Q: The target is a YD repeat-containing protein from Eubacteriales, possibly just one domain: MKLIGYREANFRPDNGKGEEIKGYMIYLGNEIDPRRGGGMEAERQYLTQSKIDREGISLPELCGKDVNVYYNRYGKIASIRPMDD

The starting binder is an antibody Fv: VH: EVQLVESGGDLVKPGGSLKLSCAASGFTFSDSVMSWVRQTPDKRLEWVATINNVGDRSYYPDTVKGRFTISRDNAKNTLYLQMSSLKSEDTAMYYCTRTANYVIEPNYGMDYWGQGTSVTVSS VL: NIMMTQSPSSLAVSAGEKVTMNCKSSQSLLDDDGYGNNLAWYQQKPGQSPKLLIYWASTRDSGVPDRFTGSGSGTDFTLTISSVQTEDLAVYYCHQGLGDNDDTFGGGTKLEIK

The two are predicted to dock like this:
Amino acid sequence: MKLIGYREANFRPDNGKGEEIKGYMIYLGNEIDPRRGGGMEAERQYLTQSKIDREGISLPELCGKDVNVYYNRYGKIASIRPMDD
Amino acid sequence: EVQLVESGGDLVKPGGSLKLSCAASGFTFSDSVMSWVRQTPDKRLEWVATINNVGDRSYYPDTVKGRFTISRDNAKNTLYLQMSSLKSEDTAMYYCTRTANYVIEPNYGMDYWGQGTSVTVSS
Amino acid sequence: NIMMTQSPSSLAVSAGEKVTMNCKSSQSLLDDDGYGNNLAWYQQKPGQSPKLLIYWASTRDSGVPDRFTGSGSGTDFTLTISSVQTEDLAVYYCHQGLGDNDDTFGGGTKLEIK
């Protein structure tokens, strides 16, 4: 899975009544099997600033590279790390 | 209008098998995390299985792991629970539940529950 | 797993009285991302399936009367009914679904109306 890009995206939960959550929309891609199509299958995910800080994630360093993404039971990103050589 | 309708509950003997179904309507089924929750005769609620929106990751407590399989057919808007090696402890009302799971927003708990389908495991 | 303990197991009150029931978790329910507390309250009336009342410890689900109030943080949570109505006869369950562990429910609090 490749980190294609990221952009700042902030929101307020509870229909705008909660405290602002800061984070990034991230864009991930997987190559489509060339026998079945072409290019990349894309997905959007959200990564909070608090998780970035806690996990020591550097989106600028990861951008354009292959990454391993780990999801929790509800499909939220638990961790994102550079793929080992 | 969101609806979840479970079916397939029955009386079975220990060691038997059963497949439960949950028909979903009134929402985009493929956008939701789906779960099975059971209520035992003593009225306790126990989580049984969760499956992600595309159906390629599933999760179970140790009490049912290896015996139960959750699955979904997003083309038919249907959730399944395949149960095998059934025990008397599996006797319960089985509920199909939805958790809305949006990319940015946190999940909102199990915001819809079906009416349940009754499973009795008895000699 | 996170153990969820509710108290009292049952109580009986007159209509119009204030009711408080508690849920305690064996670990903090604060979301790793800082979204708040992942704690939900469900109401189950006799012969019915559970219904979501409160999510994220304190947010009422749509259509839930404002007499229902969720509060608390970390490991200690409270559901309060400010003026109990006869239709509030139910069992109330707390639930955590943080996602990094198995979902767990409290044992329930049965509310009876005298």
């Amino acid at each position: 899975m490749k980190l294609i890009g990221y952009r700042e995206a902030n929101f307020r939960p509870d229909n705008g009544k909660g405290e602002e959550i800061k984070g990034y929309m991230i864009y991930l891609g997987n190559e489509i099997d060339p026998r079945r199509g072409g290019g990349m299958e894309a997905e959007r995910q959200y990564l909070t600033q608090s998780k970035i800080d806690r996990e020591g994630i550097s989106l600028p360093e990861l951008c354009g590279k292959d990454v391993n993404v780990y999801y929790n039971r509800y499909g939220k990103i638990a961790s994102i790390r550079p793929m080992d050589d | 209008e969101v609806q979840l309708v479970e079916s397939g509950g029955d009386l079975v003997k220990p060691g038997g098998s059963l497949k439960l179904s949950c028909a979903a309507s009134g929402f985009t089924f493929s956008d939701s995390v789906m779960s099975w929750v059971r209520q035992t005769p003593d009225k306790r609620l126990e989580w049984v299985a969760t499956i992600n929106n595309v159906g390629d990751r599933s999760y179970y407590p140790d009490t049912v792991k290896g015996r139960f399989t959750i699955s979904r057919d997003n083309a038919k808007n249907t959730l399944y629970l395949q149960m095998s090696s059934l025990k008397s402890e599996d006797t319960a009302m089985y509920y199909c539940t939805r958790t809305a799971n949006y990319v940015i927003e946190p999940n909102y708990g199990m915001d819809y529950w079906g009416q349940g389908t009754s499973v009795t495991v008895s000699s | 797993n996170i153990m969820m303990t509710q108290s009292p197991s049952s109580l009986a009150v007159s209509a119009g009285e204030k009711v408080t029931m508690n849920c305690k978790s064996s670990q903090s329910l604060l979301d790793d991302d800082g979204y708040g507390n992942n704690l939900a309250w469900y109401q189950q009336k006799p012969g019915q399936s559970p219904k979501l009342l409160i999510y994220w410890a304190s947010t009422r689900d749509s259509g839930v009367p404002d007499r229902f109030t969720g509060s608390g943080s970390g490991t200690d949570f409270t559901l309060t009914i400010s003026s109990v109505q006869t239709e509030d006869l139910a069992v109330y369950y707390c639930h955590q679904g943080l996602g990094d562990n198995d979902d767990t429910f409290g044992g329930g609090t049965k509310l009876e109306i005298k």

How does it sit?

A: Every structure and binding change here is computed, not measured. H: and L: mark the binder's heavy and light chains, target residues have no prefix, and numbering is sequential along each chain. CDR-H3 lies across Phe11, Met25 and Tyr46 and hydrogen-bonds to Lys76. CDR-H2 and CDR-L3 flank Arg73, while CDR-L1 reaches the helix bearing Lys51 and Arg54.

Q: The first step mutates H:Asn101 to Lys, L:Tyr35 to Asp and L:Asn101 to Ile. H:Asn101 hydrogen-bonds to Tyr74 and Lys76, L:Tyr35 rests against Phe11, Ile21 and Thr48, and L:Asn101 grazes Arg73. True or false: this variant would outperform the start.

A: False, it is predicted to underperform, so the start remains the baseline. No reliable pose emerges, though lost aromatic packing or a lysine near Lys76 could contribute.

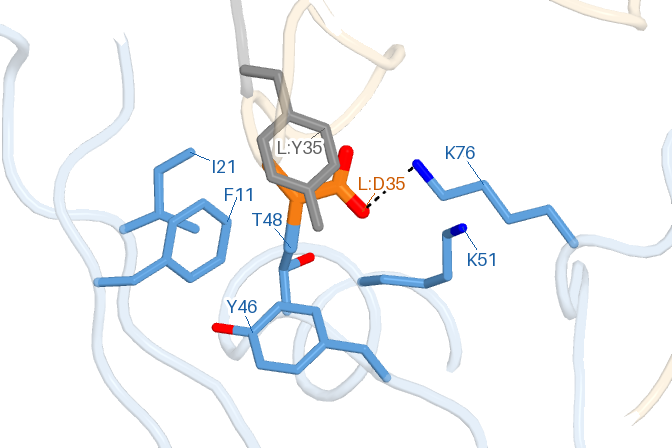
L:Tyr35 to Asp near Phe11, Ile21 and Thr48, with the old side chain gray, the new orange and target residues blue. The close-ups each come from a single predicted structure, whose polar contacts are dashed; the discussion ignores those that don't recur across predictions.

Q: With H:Asn101 to Asp and L:Tyr35 to Arg, replacing the same hydrogen bonder and ring, is binding tighter?

A: No, predicted binding is weaker, and the pose is uncertain. Arginine may suit the nonpolar Phe11 and Ile21 poorly, but neither mutation is isolated.

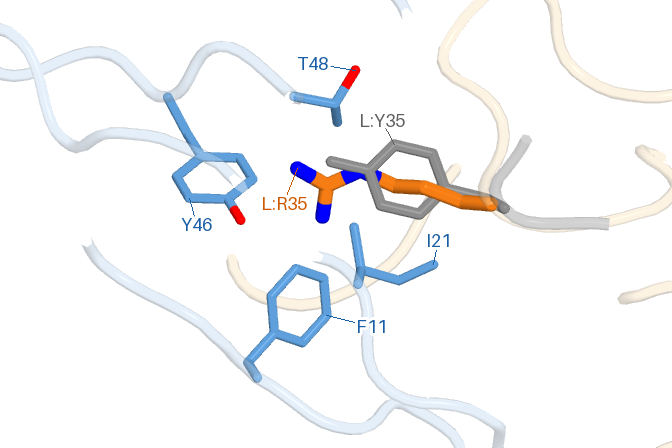
L:Tyr35 to Arg, overlaid on the earlier pose, near Phe11, Ile21 and Tyr46.

Q: L:Gly34 only brushes Ile21 and Ser50. Would you expect L:Gly34 to Thr to help engagement?

A: No, it should hinder engagement. There is no dependable pose, but the loop may need a backbone shape that glycine adopts more easily.

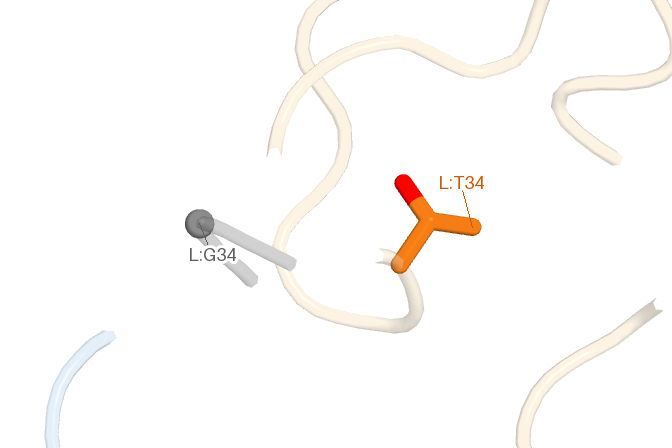
L:Gly34 to Thr, overlaid on the earlier pose, with no target residue close enough to draw.

Q: Imagine H:Tyr102 to Asp with L:Asp33 to Ser. The tyrosine's backbone bonds to Lys76, while L:Asp33 touches Thr48 and forms a salt bridge with Lys51. How would affinity compare?

A: Predicted affinity is higher, and both mutations enter the baseline. H:Asp102 keeps the backbone bond, L:Ser33 meets Ile21, and H:Tyr59 gains hydrogen bonds to the Tyr71 and Asn72 backbone. Negative charge near Lys76 may help offset the lost salt bridge, though either mutation could be responsible.

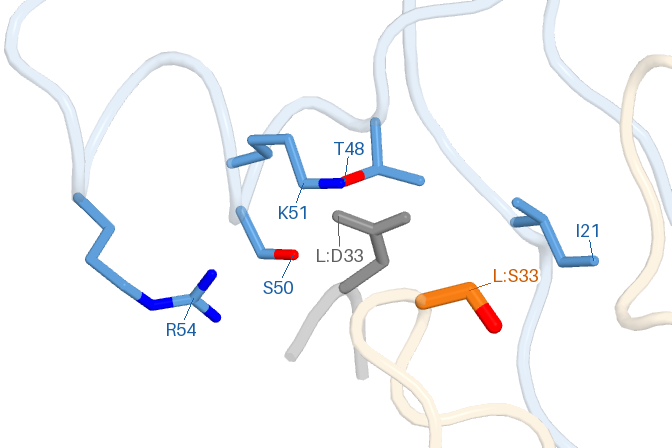
L:Asp33 to Ser among Ile21, Thr48 and Lys51.

Q: Next come H:Tyr59 to Pro, H:Thr99 to Val and H:Asp102 to Thr. Besides those bonds, the old residues lean on Asn72, Arg73 and Tyr74. Would you expect a looser hold?

A: Yes, the modelled hold loosens. H:Val99 and H:Thr102 preserve their predecessors' contacts. H:Pro59 still touches Arg73 but has no hydroxyl to bond with Tyr71 and Asn72, a plausible cost.

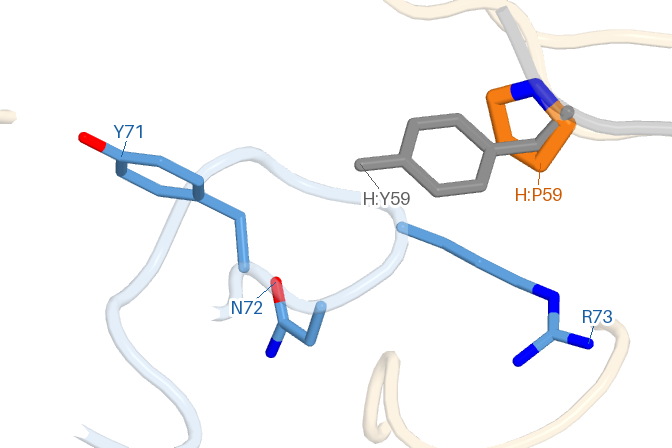
H:Tyr59 to Pro beside Tyr71, Asn72 and Arg73.

Q: H:Asp102 bonds to Lys76, and L:Tyr35 now lies against Pro13 and Ile21. True or false: H:Asp102 to Glu with L:Tyr35 to Phe would beat the baseline.

A: False, it is predicted to fall far short. Both mutations are conservative, and without a trustworthy pose the contacts cannot explain the drop.

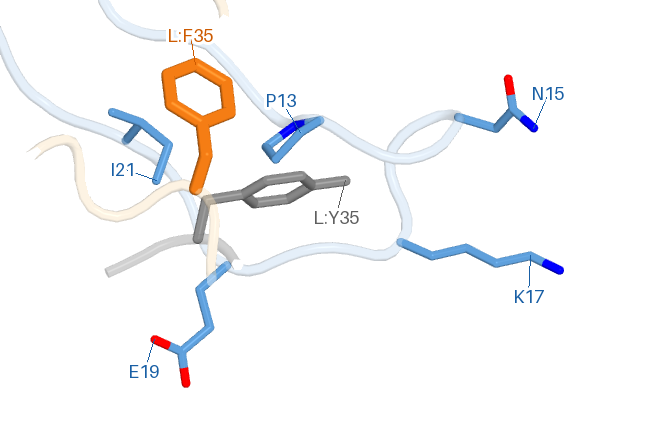
L:Tyr35 to Phe near Pro13, Lys17 and Ile21.

Q: H:Arg57 rests on Tyr71. Does the H:Arg57 to Asp variant bind more tightly?

A: No, computed binding is far weaker, with no settled pose. Arginine can lie along an aromatic ring, and the short, negative aspartate probably cannot substitute.

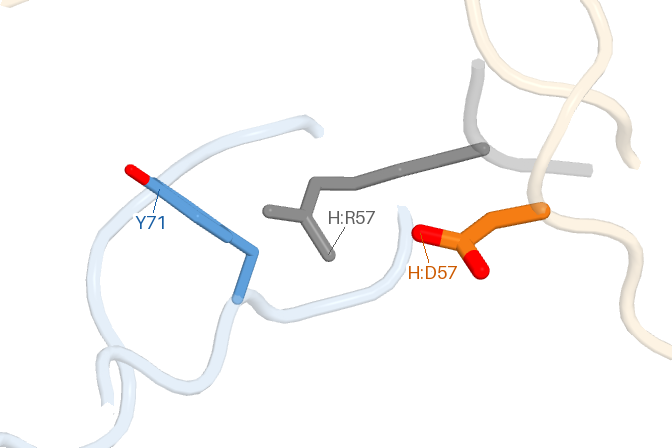
H:Arg57 to Asp beside Tyr71.

Q: H:Glu105 touches Phe11, and its backbone bonds to Lys76. Would you expect H:Glu105 to Tyr to help?

A: Yes, it should help, and it joins the baseline. The backbone bond survives while the ring settles against Pro13 and Ile21. This nonpolar patch likely suits an aromatic better than a carboxylate.

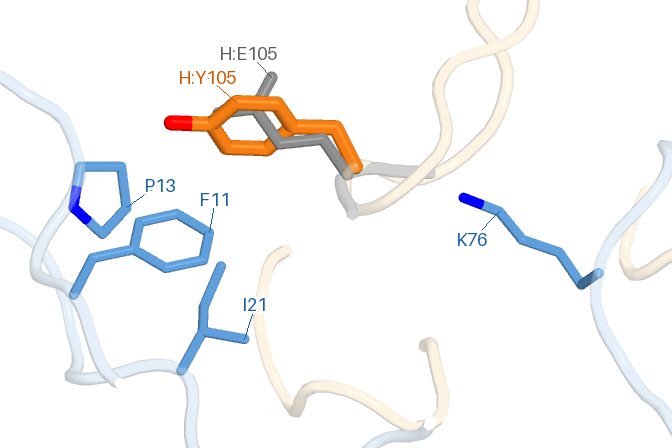
H:Glu105 to Tyr among Phe11, Pro13, Ile21 and Lys76.

Q: Imagine H:Tyr59 to Gln, L:Ser33 to Gly and L:Gly97 to Ala. The tyrosine bonds to Tyr71 and Asn72, the serine contacts Ile21, and L:Gly97 skims Tyr74. How would affinity compare?

A: Predicted affinity is much lower. H:Gln59 bonds to Arg73 instead, the L:Gly33 backbone bonds to Thr48, and L:Ala97 makes little contact. These bonds may not repay the lost ones or the reduced packing on Pro13, Ile21 and Tyr46.

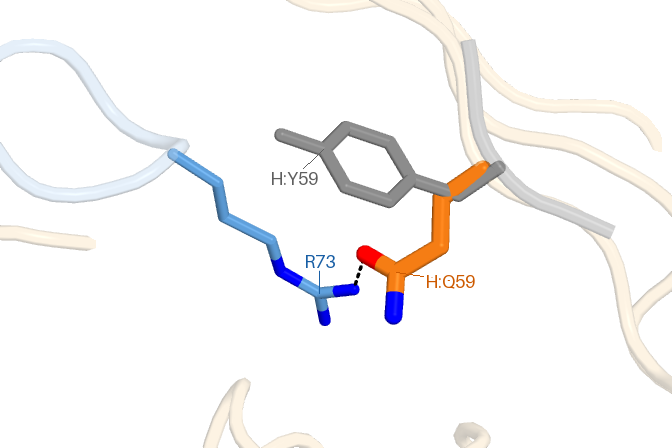
H:Tyr59 to Gln beside Arg73, with the old binder overlaid on the new pose.

Q: H:Tyr105 covers Pro13 and Ile21, L:Ser33 also meets Ile21, and the L:Gly99 backbone bonds to Arg73. Would H:Tyr105 to Asn, L:Ser33 to Asp and L:Gly99 to Arg loosen the hold?

A: Yes, the predicted hold loosens greatly, and the pose moves. L:Asp33 forms salt bridges with Lys51 and Arg54, but H:Asn105 and L:Arg99 hardly reach the target. Losing the ring and the Arg73 bonds probably outweighs those bridges.

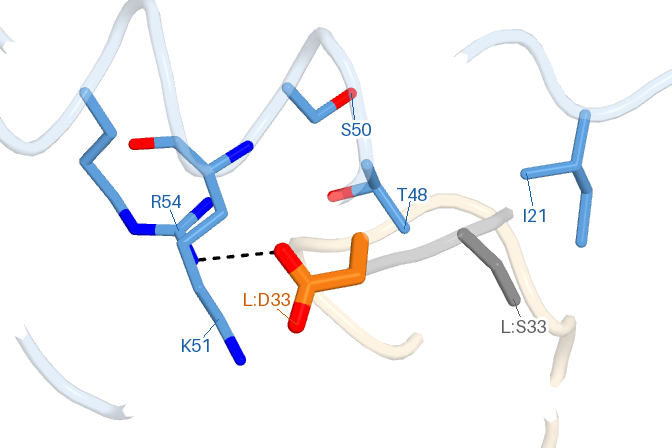
L:Ser33 to Asp near Ile21, Lys51 and Arg54.

Q: H:Arg57 still lies on Tyr71, and the L:Asn101 backbone now bonds to Arg73. True or false: H:Arg57 to Lys with L:Asn101 to Asp would outperform the baseline.

A: False, it is expected to do far worse, and its pose is unresolved. Positive charge alone may not replace arginine's flat end group, though the light-chain mutation could also be to blame.

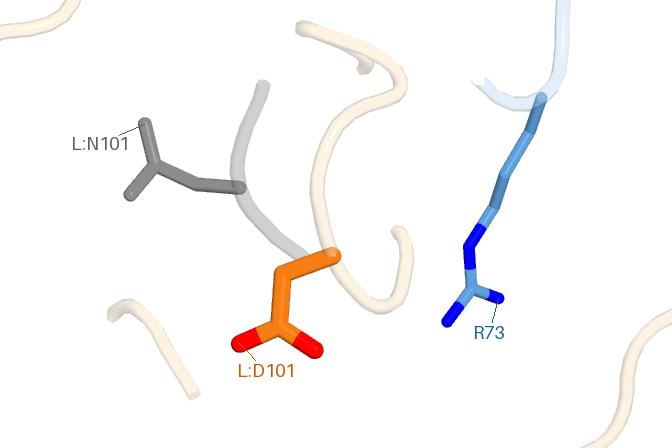
L:Asn101 to Asp beside Arg73.

Q: Take H:Tyr105 to Ala, L:Gly99 to Tyr and L:Asp103 to Ser. The first two old residues hold the Pro13 patch and Arg73, and L:Asp103 hydrogen-bonds to Tyr74. Is binding tighter?

A: No, modelled binding is much weaker, with no clear pose. Alanine presumably leaves the patch uncovered, but all three mutations replace contacting residues.

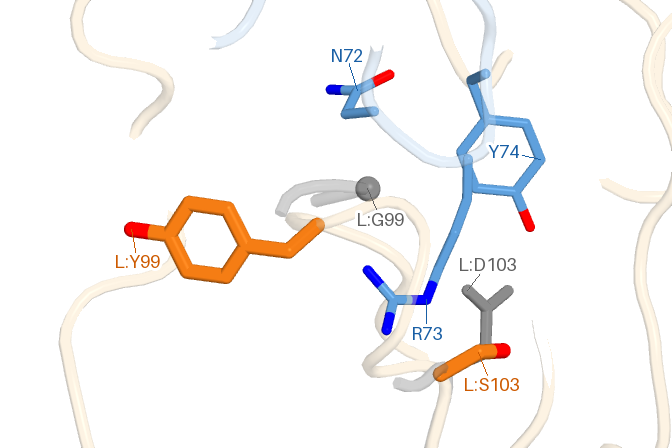
L:Gly99 to Tyr and L:Asp103 to Ser, overlaid on the earlier pose, near Asn72, Arg73 and Tyr74.

Q: H:Val103 contacts Gln45, Tyr46 and Lys76, H:Asn107 touches Tyr74, and L:Gly99 bonds to Arg73. Would you expect H:Val103 to Ile, H:Asn107 to Lys and L:Gly99 to Asn to help?

A: Yes, they should, and all three are carried forward. In a shifted pose, H:Ile103 lies on Met25, Arg44 and Gln45, L:Asn99 keeps a backbone bond to Arg73, and H:Lys107 finds no stable partner. H:Pro106 gains Lys76 and H:Tyr108 gains Asn72 and Tyr74, while H:Arg57 and H:Tyr59 release Tyr71. The larger isoleucine may fit the strands better, but the credit cannot be divided.

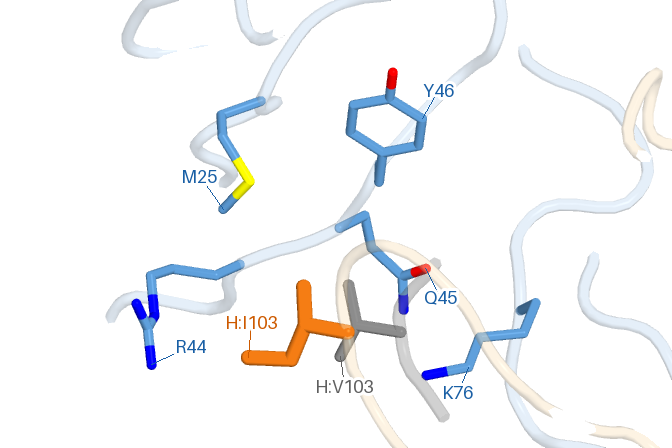
H:Val103 to Ile among Met25, Arg44, Gln45 and Tyr46.

Q: Imagine H:Tyr59 to Ile, L:Asp31 to Asn and L:Tyr35 to Val. H:Tyr59 now leans on Arg73, L:Asp31 grazes Arg54, and L:Tyr35 meets Tyr46 and Thr48. How would affinity compare?

A: Computed affinity is far lower, and the pose is unreliable. Smaller branched side chains may fail to fill the space of the two rings.

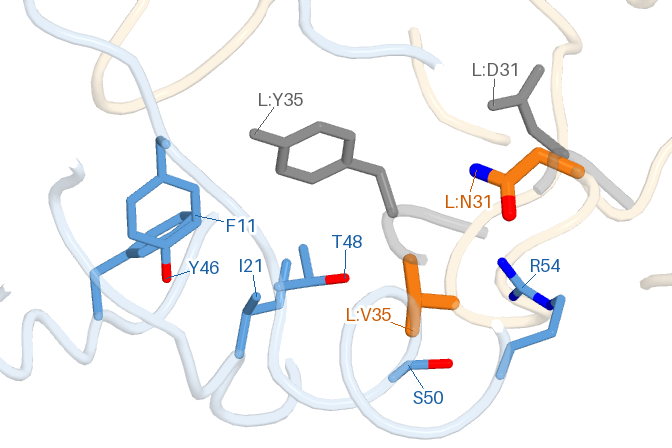
L:Tyr35 to Val and L:Asp31 to Asn, overlaid on the earlier pose, near Tyr46, Thr48 and Arg54.

Q: L:Gly34 skims Thr48, Ser50 and Arg54, and L:Thr59 rests on Asp14. Would L:Gly34 to His with L:Thr59 to His loosen the hold?

A: Yes, the predicted hold loosens sharply. Neither histidine makes much contact, and L:Arg60 loses its backbone bond to Asp14. That loss may matter, as may CDR-L1's apparent preference for glycine.

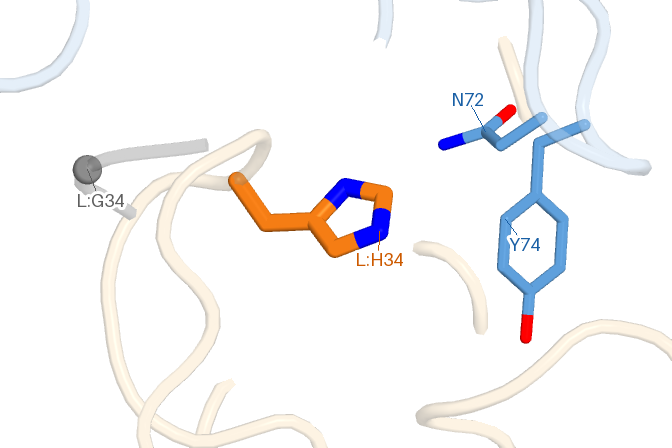
L:Gly34 to His, with Asn72 and Tyr74 drawn and the old binder overlaid on the new pose.

Q: Which design comes out best?

A: The one with H:Tyr102 to Asp, H:Val103 to Ile, H:Glu105 to Tyr, H:Asn107 to Lys, L:Asp33 to Ser and L:Gly99 to Asn, predicted to bind far better than the start: VH: EVQLVESGGDLVKPGGSLKLSCAASGFTFSDSVMSWVRQTPDKRLEWVATINNVGDRSYYPDTVKGRFTISRDNAKNTLYLQMSSLKSEDTAMYYCTRTANDIIYPKYGMDYWGQGTSVTVSS VL: NIMMTQSPSSLAVSAGEKVTMNCKSSQSLLDDSGYGNNLAWYQQKPGQSPKLLIYWASTRDSGVPDRFTGSGSGTDFTLTISSVQTEDLAVYYCHQGLNDNDDTFGGGTKLEIK

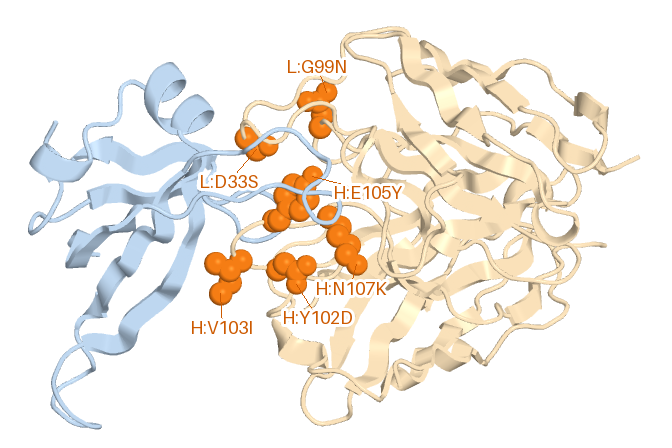
The final complex, with the target pale blue, the binder pale orange and mutated side chains as orange spheres.

Q: What does this target want from a binder?

A: The predictions favor a nonpolar CDR-H3 tip, with H:Ile103 and H:Ile104 on the strands around Met25 and H:Tyr105 over Phe11, Pro13 and Ile21. That tyrosine is the only gain traced to a single mutation. They also favor polar partners for the basic residues: H:Asn101 and the H:Asp102 backbone for Lys76, L:Asp100 and L:Asp103 for Arg73, and L:Asp32 for Lys51.

They disfavor enlarging L:Gly34 and, at least in the earlier pose, replacing H:Arg57. Every variant lacking H:Tyr59 or L:Tyr35 also fares worse, though always alongside other mutations. Keeping those rings looks safer than replacing them, and extra salt bridges appear not to make up for lost packing and backbone bonds.